Side chain swaps in a nanobody against phosphocarrier protein HPr

A helical protein surface poses a mixed chemical problem. Its backbone is largely occupied with its own hydrogen bonds, so a binder must work mostly with side chains, covering the greasy ones without leaving the polar ones buried and unpaired. The target here, the phosphocarrier protein HPr from Bacillota, presents such a surface to a nanobody and its three binding loops, CDR1, CDR2 and CDR3.

Target sequence: MVSQKVRVKNPSGLHLRPAGVLCSTALQFKCRVRFTFREATVNAKSVLSVLGACVKEGDEITFECEGEDEDQALATMVKAVEEGLGEEQKN

Starting nanobody: QLQLVESGGGLVQAGGSMRLSCAASGFTILGYAGWHRQAPGKQRELVAKILLSTTTYDDSVKGRFTISRDNTKNTVYLQMNSLKVEDTAVYYCAAHGVVGYTIRPYWGQGTQVTVSS

A model of the two together, with the target as the first chain:
């Protein structure tokens, strides 16, 4: 298992569209893809689970990837969040 | 009515260029989209895919084809340059969308590309 923390910069957090992008990205990998937030473990391959975590702008989440493609999955998931999950980012 | 619609196909001479478009109706294209092709008598094969900002190409089209997306138009493109007769095929668009909190793959009906020598 590999893990890495990343900050969500989306202005409205992980709402439906960025949650969907996150899940679409996670579904490309065979390994288990989860993230932890406020003591909850969230299945990153489930849009409903991601929405239910109520991640807001500025919140940090920790991805956990476990399986044969875990290294590539972790790198890709972290990059996806850093790039804004399909939304333009403003500093 | 949730669908992907390809356009831009047709007849082109070898060495020419063509741009295919794929627009989603009824859903927003998420992080994954791709182009596949199927020549007569062959199996459908992946040509190019885009996952967020990362693009991947089949070796037979590297350097000649470029996949891109315009999120404001909910559209994915395939720019095809230096076309060869062996690129002749029906080209299909594929993408992920979300419906009722479920991620679903969608396919278009295909657009014919014919490259003549």
């Amino acid at each position: 298992m590999v893990s890495q923390k990343v900050r969500v910069k989306n202005p409205s957090g992980l709402h439906l569209r960025p949650a969907g992008v996150l899940c679409s990205t996670a579904l490309q990998f065979k390994c288990r893809v989860r993230f932890t937030f406020r003591e909850a473990t969230v299945n990153a391959k489930s849009v409903l689970s991601v929405l239910g975590a109520c991640v807001k702008e500025g919140d940090e989440i920790t991805f956990e990837c476990e399986g044969e493609d875990e290294d590539q999955a972790l790198a890709t998931m972290v990059k996806a969040v850093e790039e804004g999950l399909g939304e333009e980012q403003k500093n | 009515q949730l669908q992907l619609v390809e356009s831009g196909g047709g007849l082109v001479q070898a060495g020419g260029s063509m741009r295919l478009s794929c627009a989603a109706s009824g859903f927003t294209i998420l992080g994954y989209a791709g182009w596949h092709r199927q020549a007569p008598g062959k199996q459908r094969e992946l040509v190019a895919k885009i996952l967020l900002s990362t693009t991947t190409y089949d070796d037979s089209v590297k350097g000649r084809f470029t996949i891109s997306r315009d999120n404001t138009k909910n559209t994915v493109y395939l720019q095809m340059n230096s076309l060869k007769v062996e690129d002749t095929a029906v080209y299909y668009c594929a993408a992920h969308g979300v419906v009722g909190y479920t991620i679903r793959p969608y396919w278009g009906q295909g657009t014919q590309v014919t490259v003549s020598s």

Every structure and effect here comes from a computed model of the interface, not from measurement. Residues are numbered sequentially along each chain, without an antibody numbering scheme. Each mutant is built on and compared with the reference, meaning the best design so far.

The first mutant carries V98L in CDR3, where the valine only grazes target L16. The prediction places it above the starting design. The leucine rests against L16, and binder Y101 gains contact with target V47. One extra carbon probably lets the side chain reach a hydrophobic patch that valine leaves partly uncovered. V98L is carried forward in the new reference.

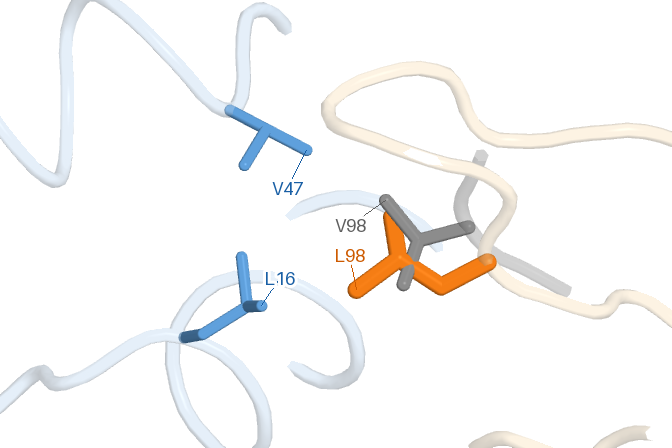
V98L near target L16 and V47, with the old side chain gray, the new one orange and target residues blue. Here and below, any dashes link polar atoms that lie close in one sampled model; the text counts only contacts that most of the models share.

Next comes G31R in CDR1, at a glycine that lightly brushes target V21 and S24. With this swap, affinity is expected to fall sharply, and the model finds no reliable placement for the nanobody. Glycine has only a hydrogen for a side chain, so its slight contact may mean that the loop runs too near the helix to admit a long, charged arginine.

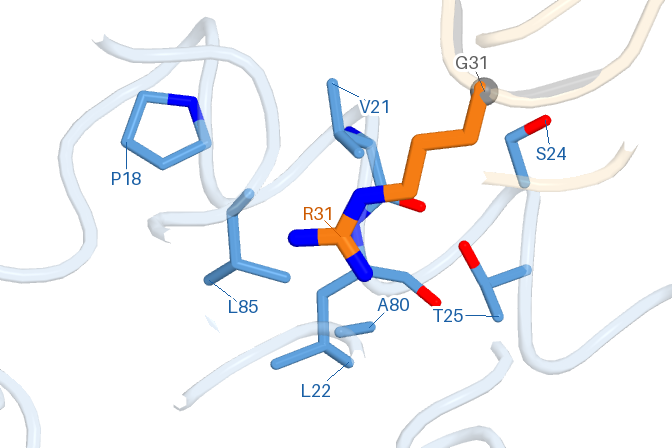
G31R laid onto the reference pose, with target residues including V21, S24 and T25.

Y32T replaces a CDR1 tyrosine that lies against target Q28. The swap leaves the predicted stability of the complex about unchanged. Threonine keeps the Q28 contact and adds a hydrogen bond to target S24. The aromatic ring seems dispensable, and the new bond may only repay the cost of taking its partners out of water. The reference keeps Y32.

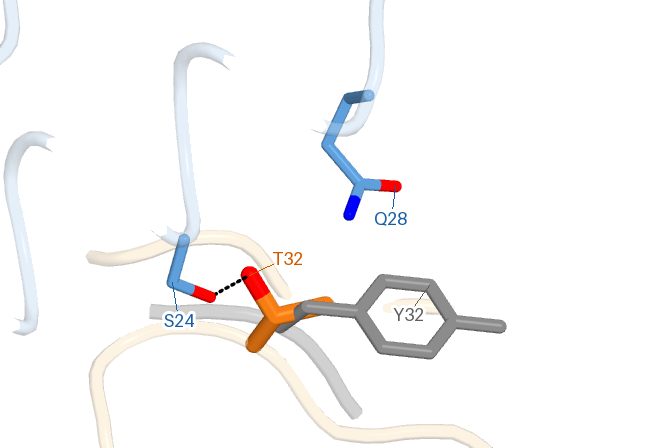
Y32T beside target S24 and Q28.

A double mutant combines T54S in CDR2 with H96L in CDR3. The threonine hydrogen-bonds to target K79, while the histidine both touches and hydrogen-bonds to target S24. Modelling puts the pair far below the reference, with no dependable bound structure. Serine retains a hydroxyl whereas leucine discards a polar ring, making H96L the more drastic change, but this mutant alone cannot assign the blame. Neither swap is kept.

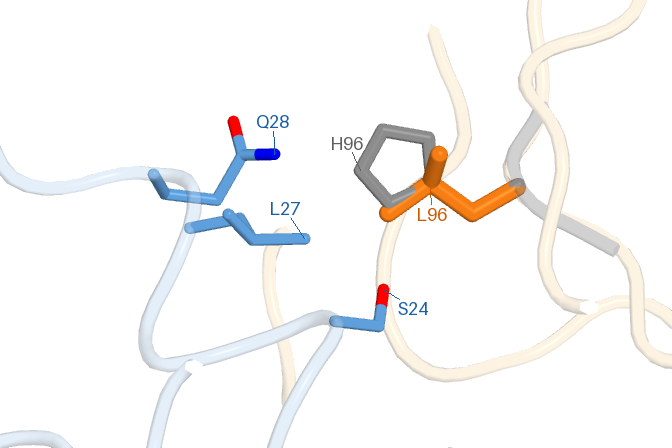
H96L from the double mutant, laid onto the reference pose near target S24, L27 and Q28.

T54Y exchanges that same threonine, the partner of target K79, for a large aromatic residue. Predicted affinity stays about where it was. The tyrosine gives up the hydrogen bond and lies against target T76 and K79, plausibly trading a polar interaction for packing of similar worth. T54 stays.

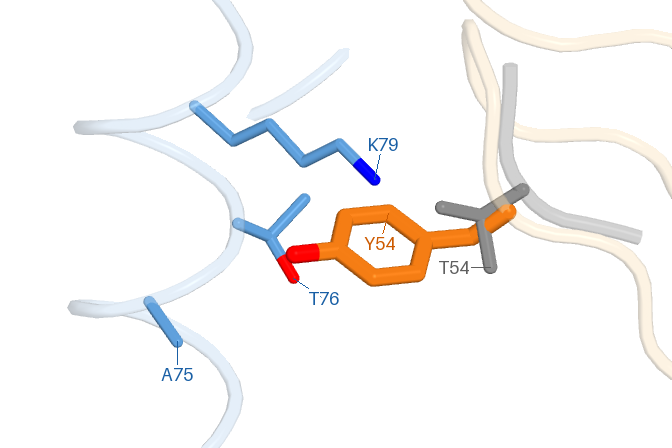
T54Y with target A75, T76 and K79.

T28S removes a methyl group from a CDR1 threonine that just reaches target R17. The modelled complex is about as stable as before. Serine makes no persistent contact with the target, which suggests that the original contact contributes little. The swap is not retained.

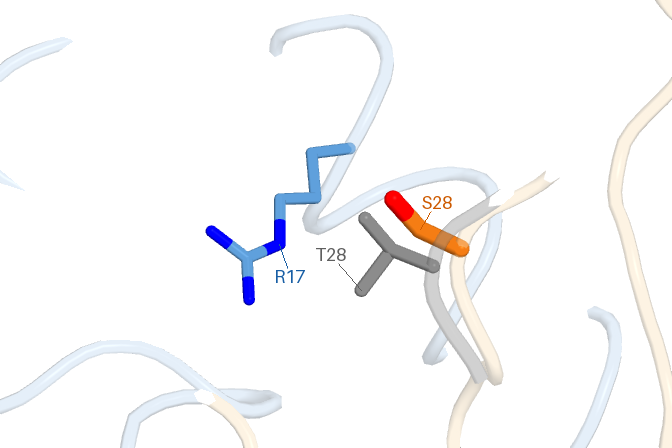
T28S next to target R17.

In CDR2, K49S replaces a lysine in marginal contact with target Q28. The calculation sets this mutant roughly level with the reference. The serine has no lasting target partner, so neither the length nor the positive charge of lysine appears to matter much here. The reference is unchanged.

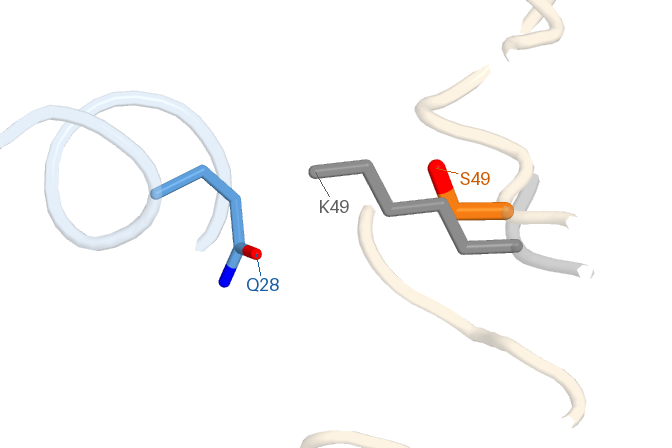
K49S next to target Q28.

G31Y returns to the CDR1 glycine that skims target V21 and S24. With tyrosine there, predicted affinity drops steeply, and no trustworthy binding arrangement emerges. Tyrosine and arginine differ in charge and shape but share bulk, so crowding is the simplest explanation for both results. Glycine remains.

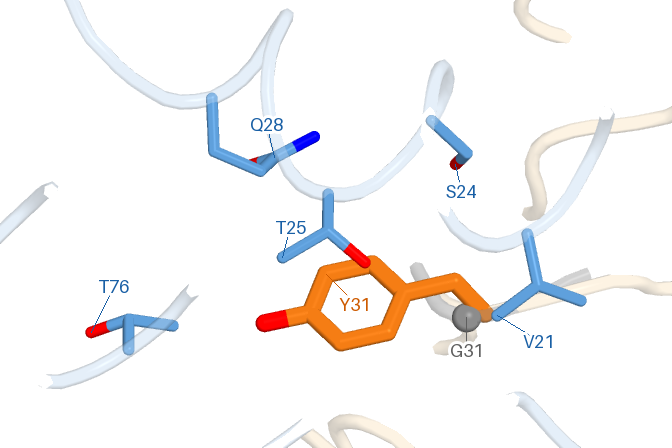
G31Y among target V21, S24, T25, Q28 and T76.

T28W puts the largest side chain where the binder's threonine grazes target R17. The computed stability of the complex hardly moves. Tryptophan lies against R17, while binder L52 loses contact with target V21. The gain and loss may cancel, although the similar result with serine suggests a tolerant position at the rim of the interface. T28 is retained.

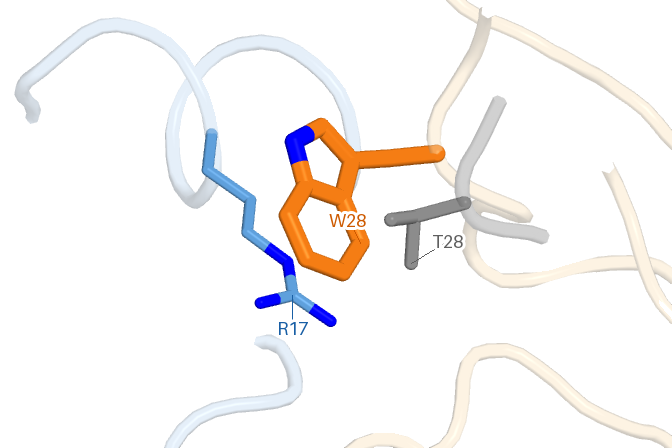
T28W beside target R17.

H96A cuts back the CDR3 histidine that leans on and hydrogen-bonds to target S24. The prediction ranks it below the reference and offers no clear bound structure to inspect. A lone methyl group can neither make that bond nor fill the space of the ring, and either loss could matter. Histidine stays.

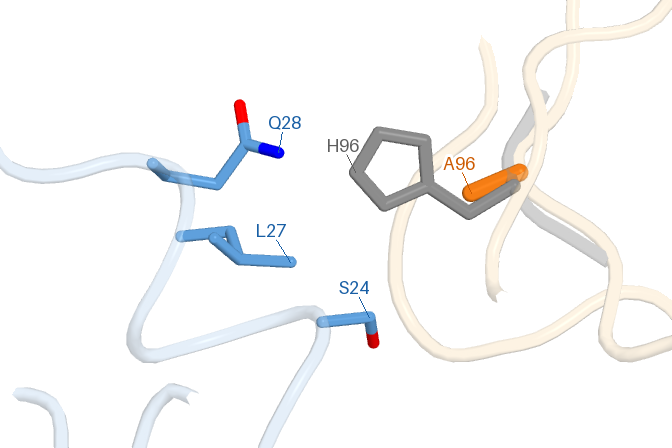
H96A with target S24, L27 and Q28.

The next mutant pairs G31S with L51F. Binder G31 sits lightly by target V21 and S24, and binder L51, in CDR2, covers target T25, Q28 and F29. With both swaps, affinity is expected to decrease. The serine touches target S24 and T25 and hydrogen-bonds to the backbone of V21 and T25, as well as to the T25 side chain. The phenylalanine keeps the leucine's partners and adds target T76. Elsewhere, binder L52 loses its packing against target V21, as does binder H96 against target S24. The added volume may displace these neighbors, so that new contacts come at the expense of better ones. The two swaps cannot be judged separately, and both are dropped.

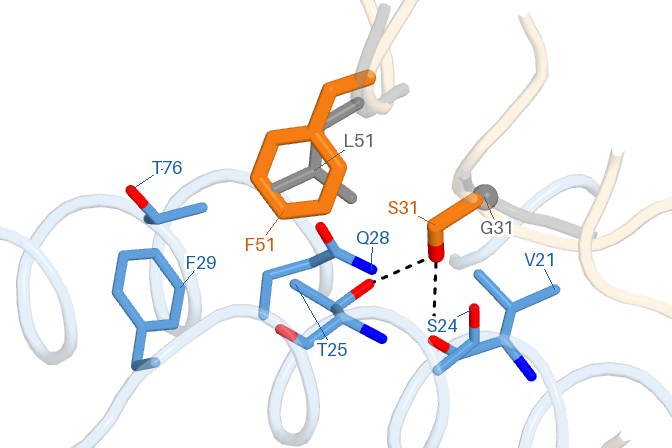
G31S and L51F with target V21, S24, T25, Q28, F29 and T76.

H96L now appears alone, again removing the histidine that engages target S24. It greatly destabilizes the predicted complex, leaving the nanobody without a convincing placement. This swap is therefore enough to account for the earlier result with T54S, although T54S itself remains untested alone. Leucine fares worse than alanine, perhaps because its branched end fits poorly here. The reference stands.

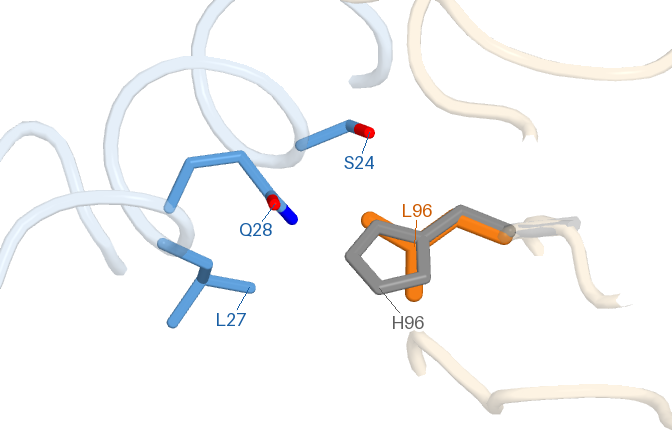
H96L alone, laid onto the reference pose near target S24, L27 and Q28.

H96P gives the same position, facing target S24, a proline. Modelling places it about level with the reference. Proline presses against S24 with no hydrogen bond, so that bond is apparently not essential. One reading of all the variants is that a compact ring fills this space or supports the loop in a way that alanine and leucine cannot. H96 is kept.

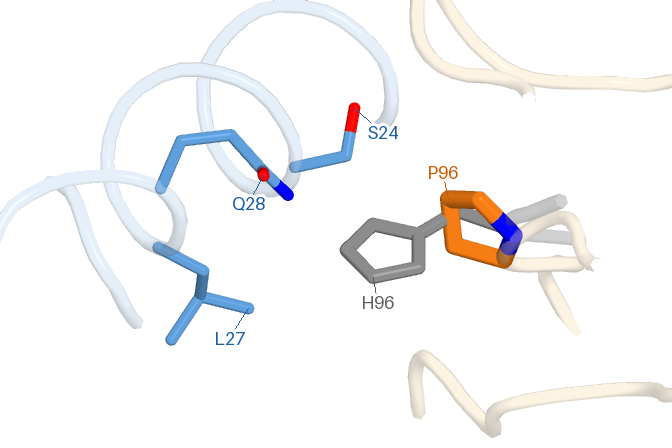
H96P with target S24, L27 and Q28.

L30V shortens a CDR1 leucine that rests on target G20 and S24. With this swap, predicted affinity rises substantially. Valine still covers G20, and its backbone now hydrogen-bonds to S24. Binder L52 gains target L85 and binder H96 gains target L27, while binder L51 loses target Q28 and binder Y101 loses target V47. Changes across all three loops suggest that the shorter side chain lets the whole nanobody settle differently. L30V joins V98L in the reference.

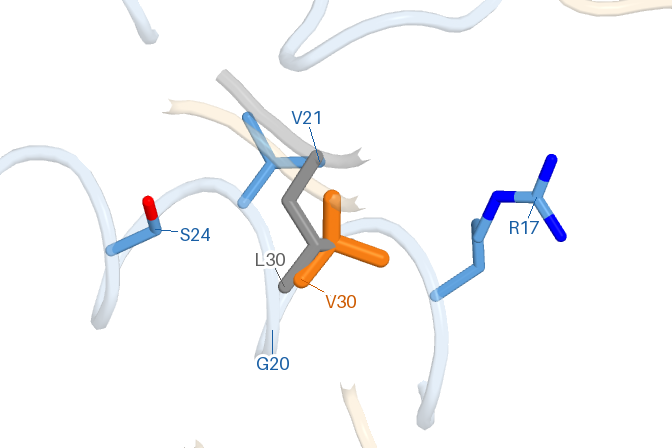
L30V with target R17, G20, V21 and S24.

L52W enlarges a CDR2 leucine nestled among target V21, A80 and L85. The swap severely weakens the modelled complex, and the bound position becomes uncertain. These neighbors are all nonpolar, but a hydrophobic site also has a size, and the rigid double ring of tryptophan probably exceeds it. The swap is set aside.

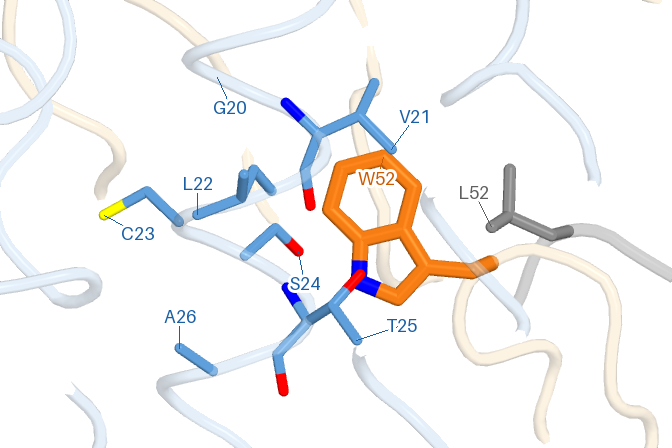
L52W laid onto the reference pose, beside target residues G20 through A26.

I103W changes a CDR3 isoleucine that contacts target G20, C23, L27 and V47. The calculation puts it far below the reference. Tryptophan touches the same residues, but the rest of the interface shifts. The hydrogen bonds from binder V30 to target S24 and from binder T54 to target K79 disappear, and binder Y32 leaves target Q28. New contacts, of V30 with target R17 and of binder L51 with target S24 and Q28, evidently do not compensate. The larger ring may act as a wedge that unseats the other loops. I103 stays.

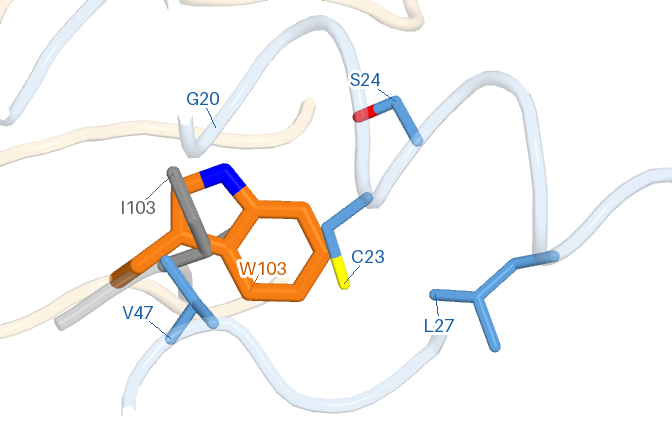
I103W with target G20, C23, S24, L27 and V47, the old binder laid onto the new pose.

Another double mutant combines V30L with L52V. Binder V30 covers target G20 and bonds through its backbone to target S24, while binder L52 meets target V21, A80 and L85. With the pair, affinity is expected to increase. The restored L30 touches G20, V21 and S24, and V52 keeps only A80. Binder G31 now makes a backbone hydrogen bond to S24, and binder L51 gains target Q28 and F29, although binder T54 loses its bond to target K79 and binder I103 leaves target G20. This mutant becomes the reference. It differs from the earlier V98L reference only by L52V, which isolates that swap as helpful when position 30 is leucine. Both positions can reach target V21, so shortening either leucine may relieve the same crowding.

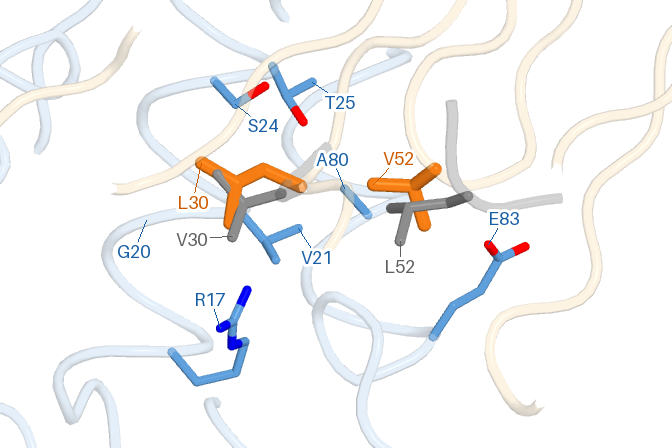
V30L and L52V with target residues including G20, V21, S24 and A80.

That mutant is the best of the series. It carries V98L and L52V relative to the start, ranks far above it in predicted binding, and has a confidently modelled interface.

Final nanobody: QLQLVESGGGLVQAGGSMRLSCAASGFTILGYAGWHRQAPGKQRELVAKILVSTTTYDDSVKGRFTISRDNTKNTVYLQMNSLKVEDTAVYYCAAHGLVGYTIRPYWGQGTQVTVSS

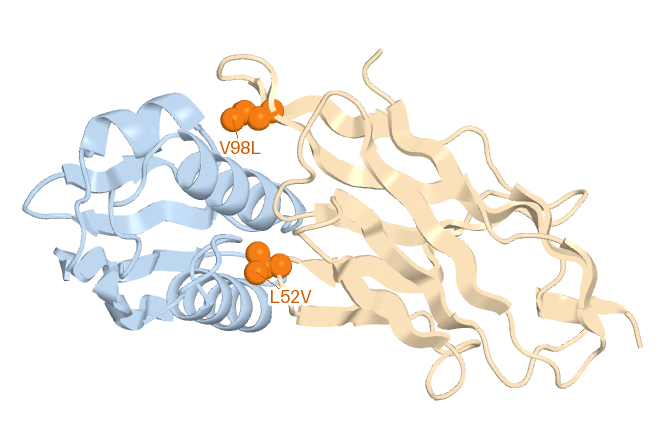
The whole final complex, with the target pale blue, the binder pale orange and the changed side chains V52 and L98 as orange spheres.

For this target, the predictions favor a binder that covers the hydrophobic patch with CDR3: leucine at 98 against target L16, Y101 across target L16, V47, L48 and L51, and isoleucine at 103 against target C23, L27 and V47. The polar center is target S24, which hydrogen-bonds to binder H96 and to the backbone of binder G31 and Y32. In CDR2, binder L51 covers target Q28, F29 and T76, and binder S53 bonds to target E83. The roles of Y101 and S53 rest on modelled contacts alone, since neither is varied.

The predictions also favor modest size close to the helices. That means glycine at binder position 31, histidine or proline at 96, and valine at either 30 or 52, with valine at both untested. Binder positions 28, 32, 49 and 54 accept the single swaps tried without clear gain. The choices to avoid are arginine or tyrosine at 31, leucine or alanine at 96, and tryptophan at 52 or 103.